Substitutions in a nanobody against a bacterial SLT transglycosylase domain

The target, a bacterial transglycosylase SLT domain-containing protein: MWPSLKRRTPQKKPTTKLALGNPRQWLKNSARRWSMIALPDCVPEIADYYQVPIEIVAAVRLQESGSRGQLVGRIGPNKNGTYDLGAMQVNTWWLDQETNRNYLQQWGITERELLENECTNFAVGTWILYDNITRYGEWEAALAAYNAGSPNSPAGQQYANEVLATLGDQYQ

The starting nanobody: QVQLQESGGGLVQPGGSLRLSCAASGDVLILLPVGWYRQSPGKQRELVATIIGGVSLNHVYSVKGRFTISRENAKNAWYLQMNSLKPEDTGVYYCHALSSLGTHSWGQGTQVTVSS

Predicted structure:
Amino acid sequence: MWPSLKRRTPQKKPTTKLALGNPRQWLKNSARRWSMIALPDCVPEIADYYQVPIEIVAAVRLQESGSRGQLVGRIGPNKNGTYDLGAMQVNTWWLDQETNRNYLQQWGITERELLENECTNFAVGTWILYDNITRYGEWEAALAAYNAGSPNSPAGQQYANEVLATLGDQYQ
Amino acid sequence: QVQLQESGGGLVQPGGSLRLSCAASGDVLILLPVGWYRQSPGKQRELVATIIGGVSLNHVYSVKGRFTISRENAKNAWYLQMNSLKPEDTGVYYCHALSSLGTHSWGQGTQVTVSS
Repeated sequence: MWPSLKRRTPQKKPTTKLALGNPRQWLKNSARRWSMIALPDCVPEIADYYQVPIEIVAAVRLQESGSRGQLVGRIGPNKNGTYDLGAMQVNTWWLDQETNRNYLQQWGITERELLENECTNFAVGTWILYDNITRYGEWEAALAAYNAGSPNSPAGQQYANEVLATLGDQYQ
Repeated sequence: QVQLQESGGGLVQPGGSLRLSCAASGDVLILLPVGWYRQSPGKQRELVATIIGGVSLNHVYSVKGRFTISRENAKNAWYLQMNSLKPEDTGVYYCHALSSLGTHSWGQGTQVTVSS
């Protein structure tokens, strides 16, 4: 069980001009909208490697961009004292040697690497999505766990609903 | 349970190339990062390269730009392409994987010797 939670503040979202506007739900269901997000050239291969749909990777990247797409940095602290790192906002629990037996430093992946190498950041984030979908069997649960460490948190479920709202119904 | 088997080591002249292979059998946890370590004479084993999701990382400064890790999931295999070999690259090379249960698996090692 993941430790409790990178938690998004449950606040009023800043309005973004990128496709996240609430009055345009039918535009959010168009596969072409999020395919126009600029992703690093490494991401299609990463998504194929983990068999995670690239549109889900893009939707998560967009959701994690926050108010201005500035979330390529070290953001936090979260309530549990953790931080979220880089483009996919990888939580520092993945670097916690005391509680996570799969801690990333065993592979030479450090906090600095996650912040400074965007391709490594996407690879880790996409791997986490893969691990979640294989564990939970459906994207709503996998996305909730991506945000909250478990599929059962109301905050994680809201995050999952927001991500899925930018995608077609095939992921529900 | 993962079992790892290295191959491809040998004697090579400075400036030469070798390609090491790691074959994995058993429970495939290859979706986690995998890597290559080496142990030079009189030194501790050190992490050389890792690969996650098709993204390779080099962890030894002197091999940057010369060694490339790659992976073939369909064959449960990963590789270390070693170019422009130098005598200081001499050592035993081990492939390494981490299971989803946190268990470290190592191959038996393959000797790489770089000498004129």

The site was largely helical. The target's Trp107 was surrounded by nanobody side chains, its Ile46, Ile109, Ala123 and Val124 offered a nonpolar surface to the nanobody's CDR2 loop, and its Tyr49, Tyr50 and Trp127 provided rings and hydrogen bonds. Residues are numbered sequentially along each chain, not by an antibody scheme. All structures and binding effects described here were computed, and none was measured. Each round altered the incumbent, the highest-ranked design up to that point, and was judged against it.

Round 1 combined V34L/L57E/A97L. The nanobody's Val34 and Ala97 had grazed the target's Trp107, while Leu57 lay against target Ile109 and Glu113. The variant ranked far lower, and no reliable complex was predicted. A glutamate beside Glu113 may have been repelled, but the effects of the substitutions could not be separated.

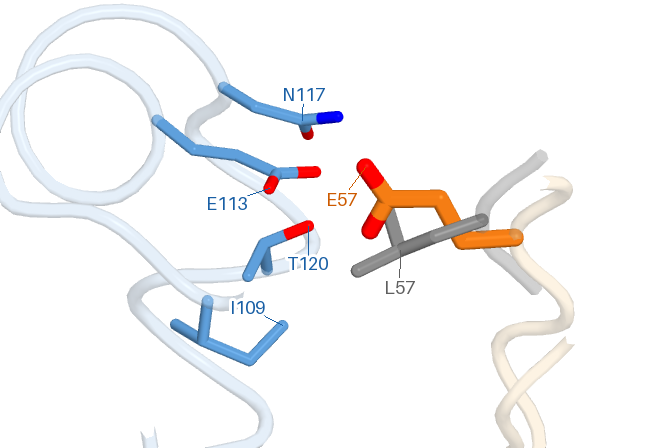
L57E near target Ile109, Glu113, Asn117 and Thr120, with the old side chain gray, the new one orange and target residues blue. Each close-up shows one of several predicted models, with close polar atoms joined by dashes; the text counts only contacts that most of the models share.

Round 2 made G54D in CDR2, where the glycine had brushed the target's Tyr49. The nanobody became much less likely to bind, by the model, which found no convincing placement for it. The aspartate probably brought negative charge too near the target's acidic Glu45 and Asp48.

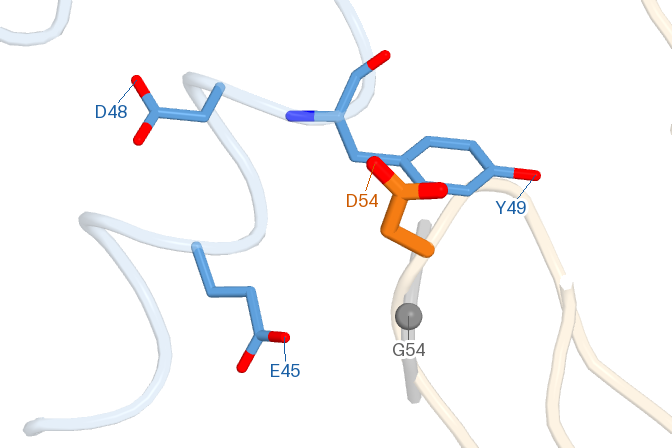
G54D laid onto the earlier design's pose, with target Glu45, Asp48 and Tyr49.

Round 3 tested T50N. The nanobody's Thr50 had rested against target Trp107 and hydrogen-bonded to its backbone. Predicted affinity decreased sharply, and the binding geometry became uncertain. Asparagine is also polar, but its different shape and reach may not have allowed both interactions at once.

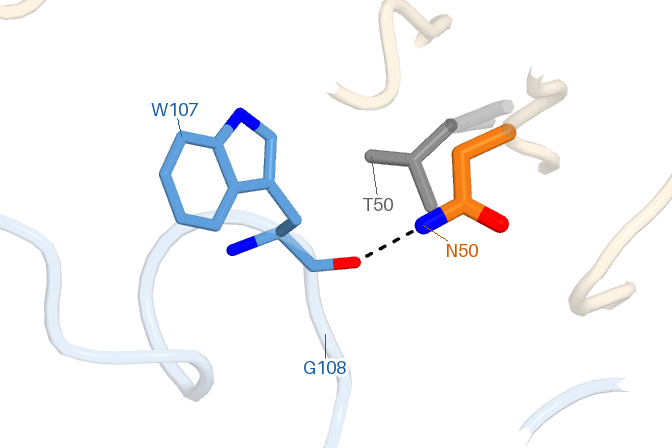
T50N beside target Trp107 and Gly108.

In round 4, H59Q replaced a CDR2 histidine that hydrogen-bonded to the backbone of target Trp107 and touched Gly108. The modelled interface deteriorated. Gln59 made no lasting contact, and the nanobody's Val55 lost touch with target Ala123. A rigid ring presumably held the hydrogen bond in place better than a flexible amide could.

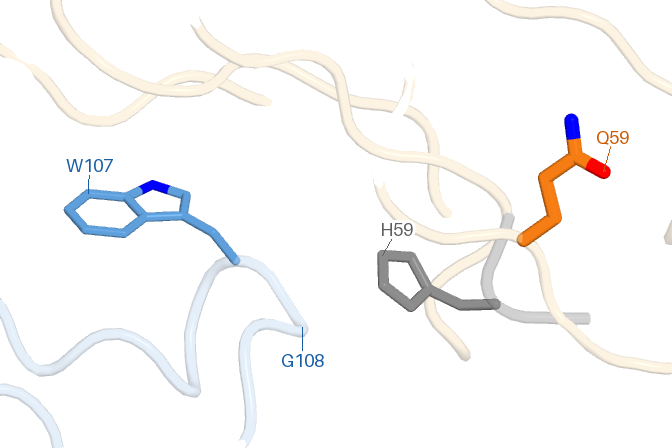
H59Q with target Trp107 and Gly108.

Round 5 introduced S100Q in CDR3, where the serine had only skimmed target Asn102. The substitution was predicted to be neutral and was not kept. Gln100 found no consistent partner, suggesting that little depended on this side chain.

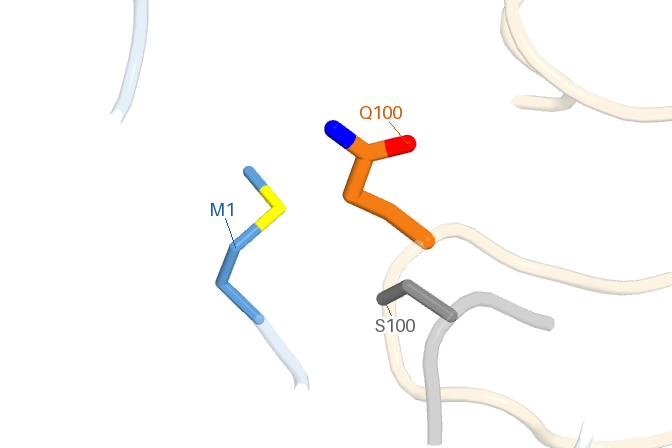
S100Q shown with target Met1.

Round 6 tried G54V, again at the glycine that brushed target Tyr49. Predicted affinity increased, and the variant became the incumbent. Val54 nestled against the target's Glu45, Ile46 and Tyr49. It likely covered surface that glycine had left bare, without the charge that aspartate had brought.

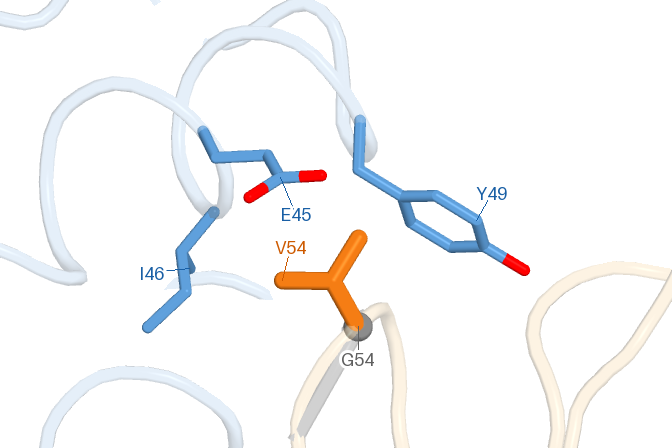
G54V among target Glu45, Ile46 and Tyr49.

Round 7 made H104E in CDR3, replacing a histidine that touched and hydrogen-bonded to target Gln106. The design ranked higher, so Glu104 was carried forward alongside Val54. Yet the glutamate kept only a marginal contact with Gln106. The contacts did not explain the gain, although attraction to the target's Arg101 was a possibility.

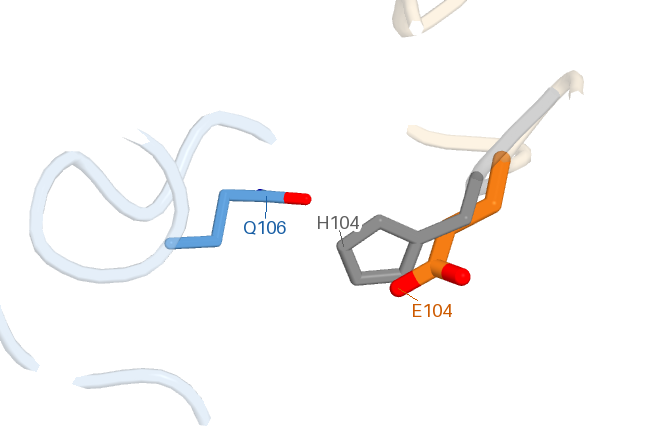
H104E near target Gln106, with the old binder laid onto the new pose.

Round 8 tested L57F at the CDR2 leucine, which in the incumbent leaned on target Glu113. The substitution was predicted to be strongly deleterious. Phe57 reached the target's Ile109, Glu113 and Thr120, and the nanobody's Arg71 gained a hydrogen bond to target Tyr49. The ring may have been too bulky for the space; additional contacts evidently did not ensure a better fit.

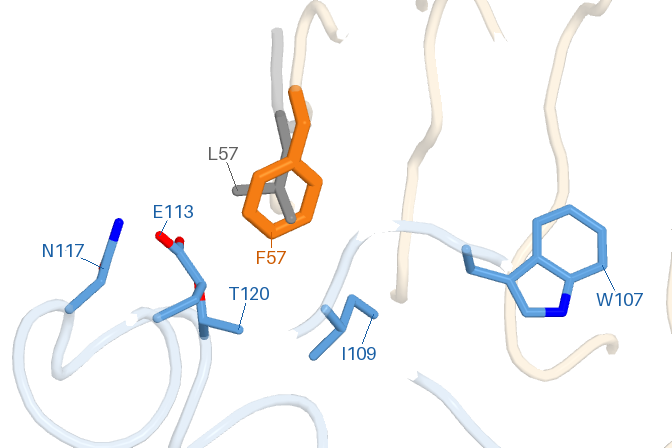
L57F with target Trp107, Ile109, Glu113, Asn117 and Thr120.

In round 9, D27I changed a CDR1 aspartate that had no regular contact with the target. The ranking hardly moved, and the incumbent stayed. Ile27 was equally unengaged, and the nanobody's Leu31 lost contact with target Tyr50. A hydrophobic side chain probably offered little with no surface to cover.

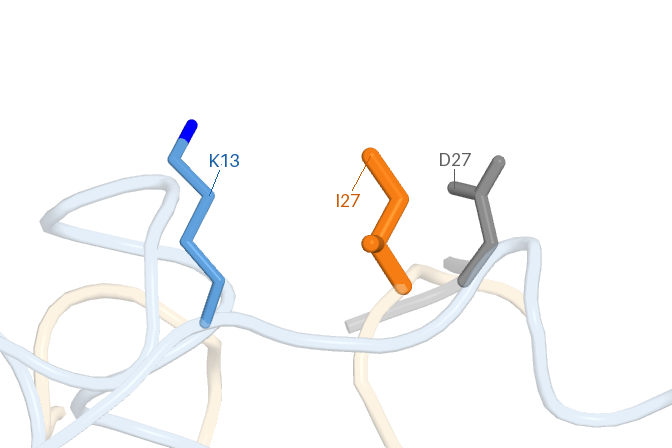
D27I shown with target Lys13.

Round 10 made G35M at a nanobody glycine on the fringe of target Trp107. Predicted affinity was essentially unchanged, and the substitution was dropped. Met35 settled against the tryptophan and the nanobody moved, bringing its Ile52 and the backbone of Leu98 to that residue too. However, its Leu47 lost contact with Trp107, and its Tyr37 and His59 lost hydrogen bonds to the target backbone. The gains and losses appeared to cancel.

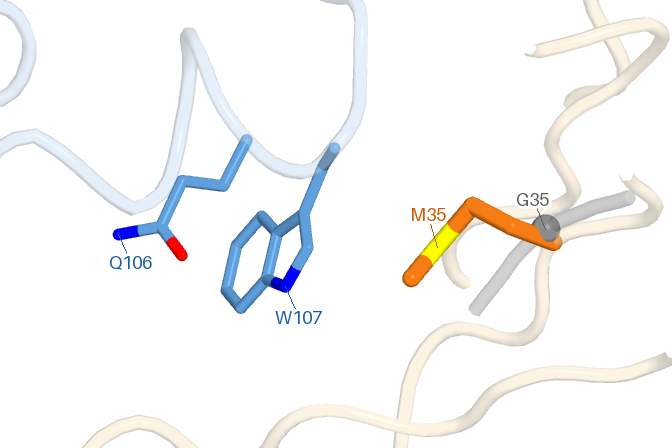
G35M beside target Gln106 and Trp107.

Round 11 combined T50V/V54I/L57M in CDR2. Thr50 had hydrogen-bonded to the backbone of target Trp107, Val54 had met target Glu45, Ile46 and Tyr49, and Leu57 had touched target Glu113. The modelled interface deteriorated greatly. In an altered orientation, Val50 still touched Trp107 but had no hydroxyl for the hydrogen bond, Ile54 lost Tyr49, and Met57 stayed by Glu113. The missing hydroxyl was a plausible cause, consistent with T50N, though it was not isolated here.

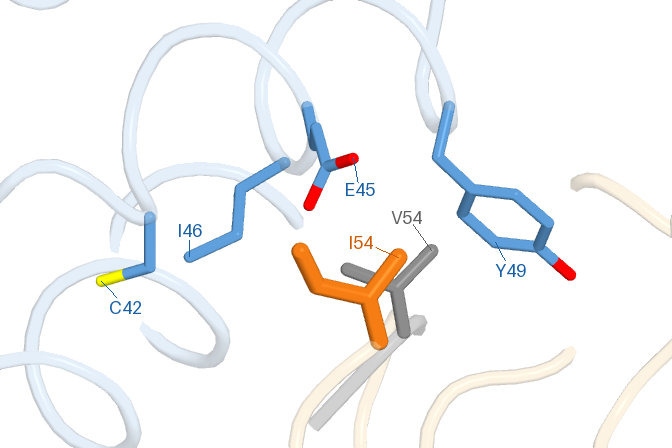
V54I with target Cys42, Glu45, Ile46 and Tyr49.

Round 12 tested L32I in CDR1, where the leucine lay against target Trp127. The variant was less likely to bind, by the model. Ile32 retained that contact, and the nanobody's Arg71 gained a hydrogen bond to target Tyr49, so the contacts left the decline unexplained. Isoleucine branches closer to the backbone, which may have suited the loop less well.

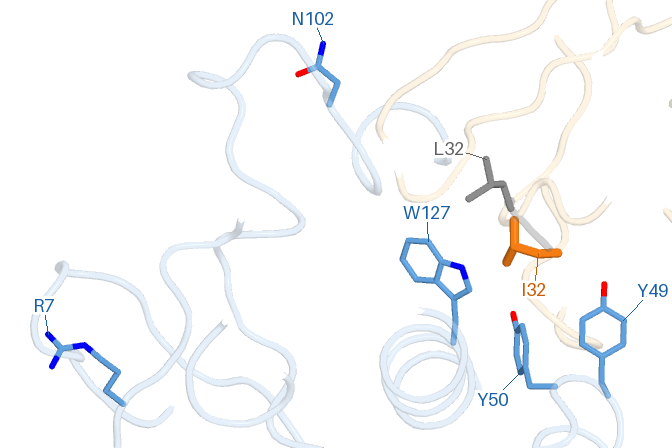
L32I with target Arg7, Tyr49, Tyr50, Asn102 and Trp127.

Round 13 brought together I52F/G53E/L98G. The nanobody's Ile52 had covered target Ile109, Ala123 and Val124, the backbone of Gly53 had hydrogen-bonded to target Tyr50, and Leu98 had contacted target Asn102 and Trp107. The design ranked much lower. The nanobody sat differently, with Phe52 also reaching Tyr50 and Trp127. Glu53 lost the hydrogen bond and approached the like-charged Glu45, while Gly98 scarcely reached Trp107. Crowding, repulsion and lost packing could each have contributed.

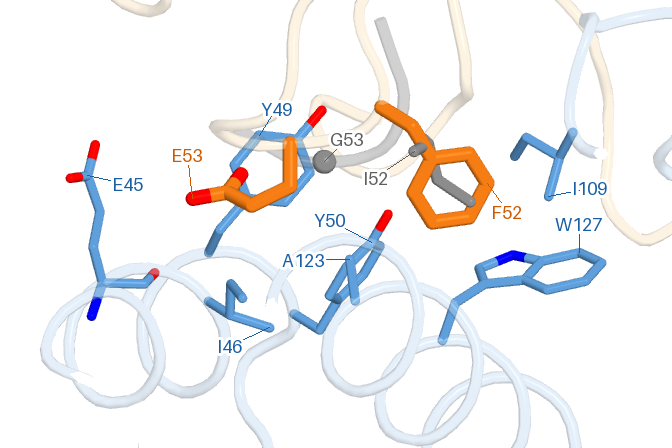
I52F and G53E with target Glu45, Ile46, Tyr49, Tyr50, Ile109, Ala123 and Trp127.

Round 14 changed CDR1 with L31F/L32Q/P33A. Leu31 had touched target Pro14, Tyr49, Tyr50 and Tyr130, and its backbone had hydrogen-bonded to Trp127. Leu32 had lain against target Trp127, and Pro33 against Trp107. The modelled interface improved, and all three substitutions entered the incumbent.

The nanobody repositioned, and Phe31 exchanged the leucine's contacts for a backbone hydrogen bond to target Tyr49. Gln32 stayed against Trp127 while hydrogen-bonding to Trp107, to the backbone of Asn102 and, through its own backbone, to Tyr50. Ala33 kept the Trp107 contact. The nanobody's Ile30 now rested on target Tyr49, Tyr50 and Gln51, although it and Asn73 lost hydrogen bonds to Tyr49. The glutamine's polar network, perhaps permitted by removing the rigid proline, was a likely contributor, but credit belonged to the set.

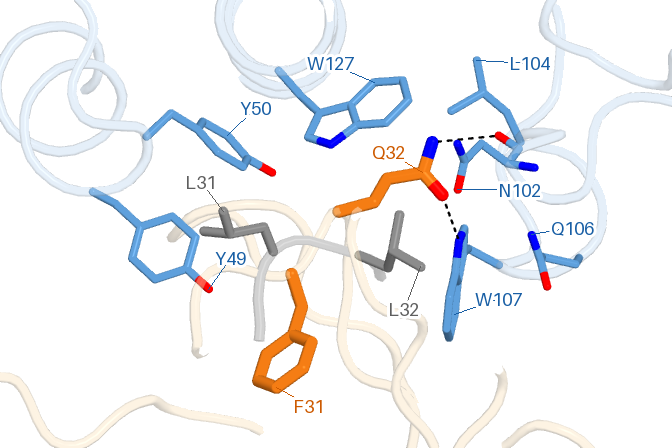
L31F and L32Q with target Tyr49, Tyr50, Asn102, Leu104, Gln106, Trp107 and Trp127.

Round 15 made V34W at the nanobody valine that grazed target Trp107. Predicted affinity decreased. Trp34 made only glancing contact with target Tyr49 and Trp107. The nanobody's Arg71 gained a salt bridge to target Glu45, but its Ile30 lost Gln51. The large ring may have disturbed CDR1 while adding little interface.

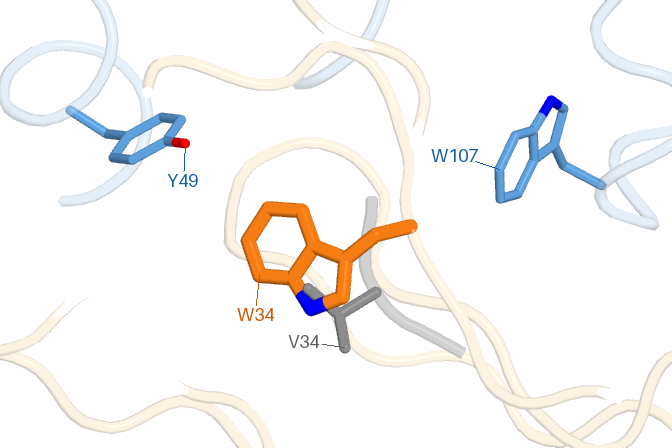
V34W with target Tyr49 and Trp107.

Round 16 tested G53D at the CDR2 glycine whose backbone hydrogen-bonded to target Tyr50. It was predicted to be severely deleterious, and no dependable complex emerged. As with the earlier glutamate, charge near target Glu45 or a lack of room for a side chain may have been responsible.

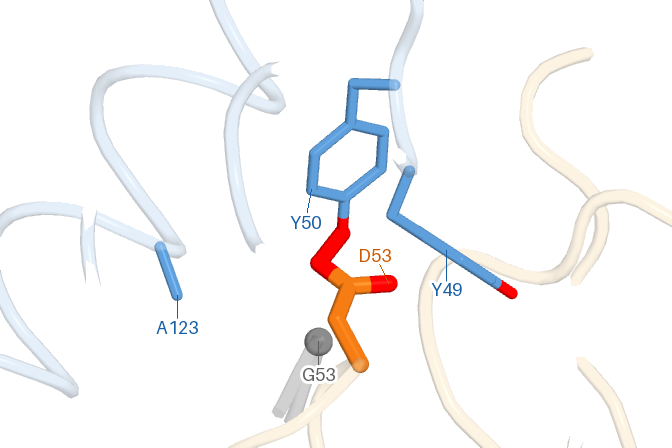
G53D with target Tyr49, Tyr50 and Ala123.

The best design overall carried L31F/L32Q/P33A/G54V/H104E: QVQLQESGGGLVQPGGSLRLSCAASGDVLIFQAVGWYRQSPGKQRELVATIIGVVSLNHVYSVKGRFTISRENAKNAWYLQMNSLKPEDTGVYYCHALSSLGTESWGQGTQVTVSS

It ranked far higher than the starting nanobody, and its interface was predicted with confidence. In this complex its Glu104 formed a salt bridge with the target's Arg101.

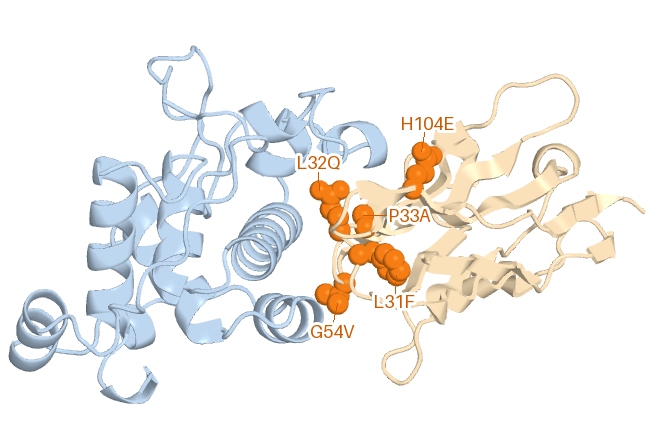
The whole final complex, with the target pale blue, the nanobody pale orange and side chains that differ from the start as orange spheres.

The predictions favored a binder that enclosed the target's Trp107, using Ala33, Leu47, His96 and Leu98 for packing and Thr50 and His59 for hydrogen bonds to its backbone. The target's nonpolar surface was suited by moderate aliphatic side chains at nanobody positions 52, 55 and 57, with valine at 54 against Ile46 and Tyr49 and glycine at 53 beside Tyr50. In CDR1 the model preferred Phe31, Gln32 and Ala33 as a group, the glutamine hydrogen-bonding among the target's aromatic residues, and in CDR3 it preferred glutamate at 104, near target Arg101. It disfavored acidic residues at 53 and 54, large rings at 34 and 57, isoleucine at 32, and the replacements tried for Thr50 and His59.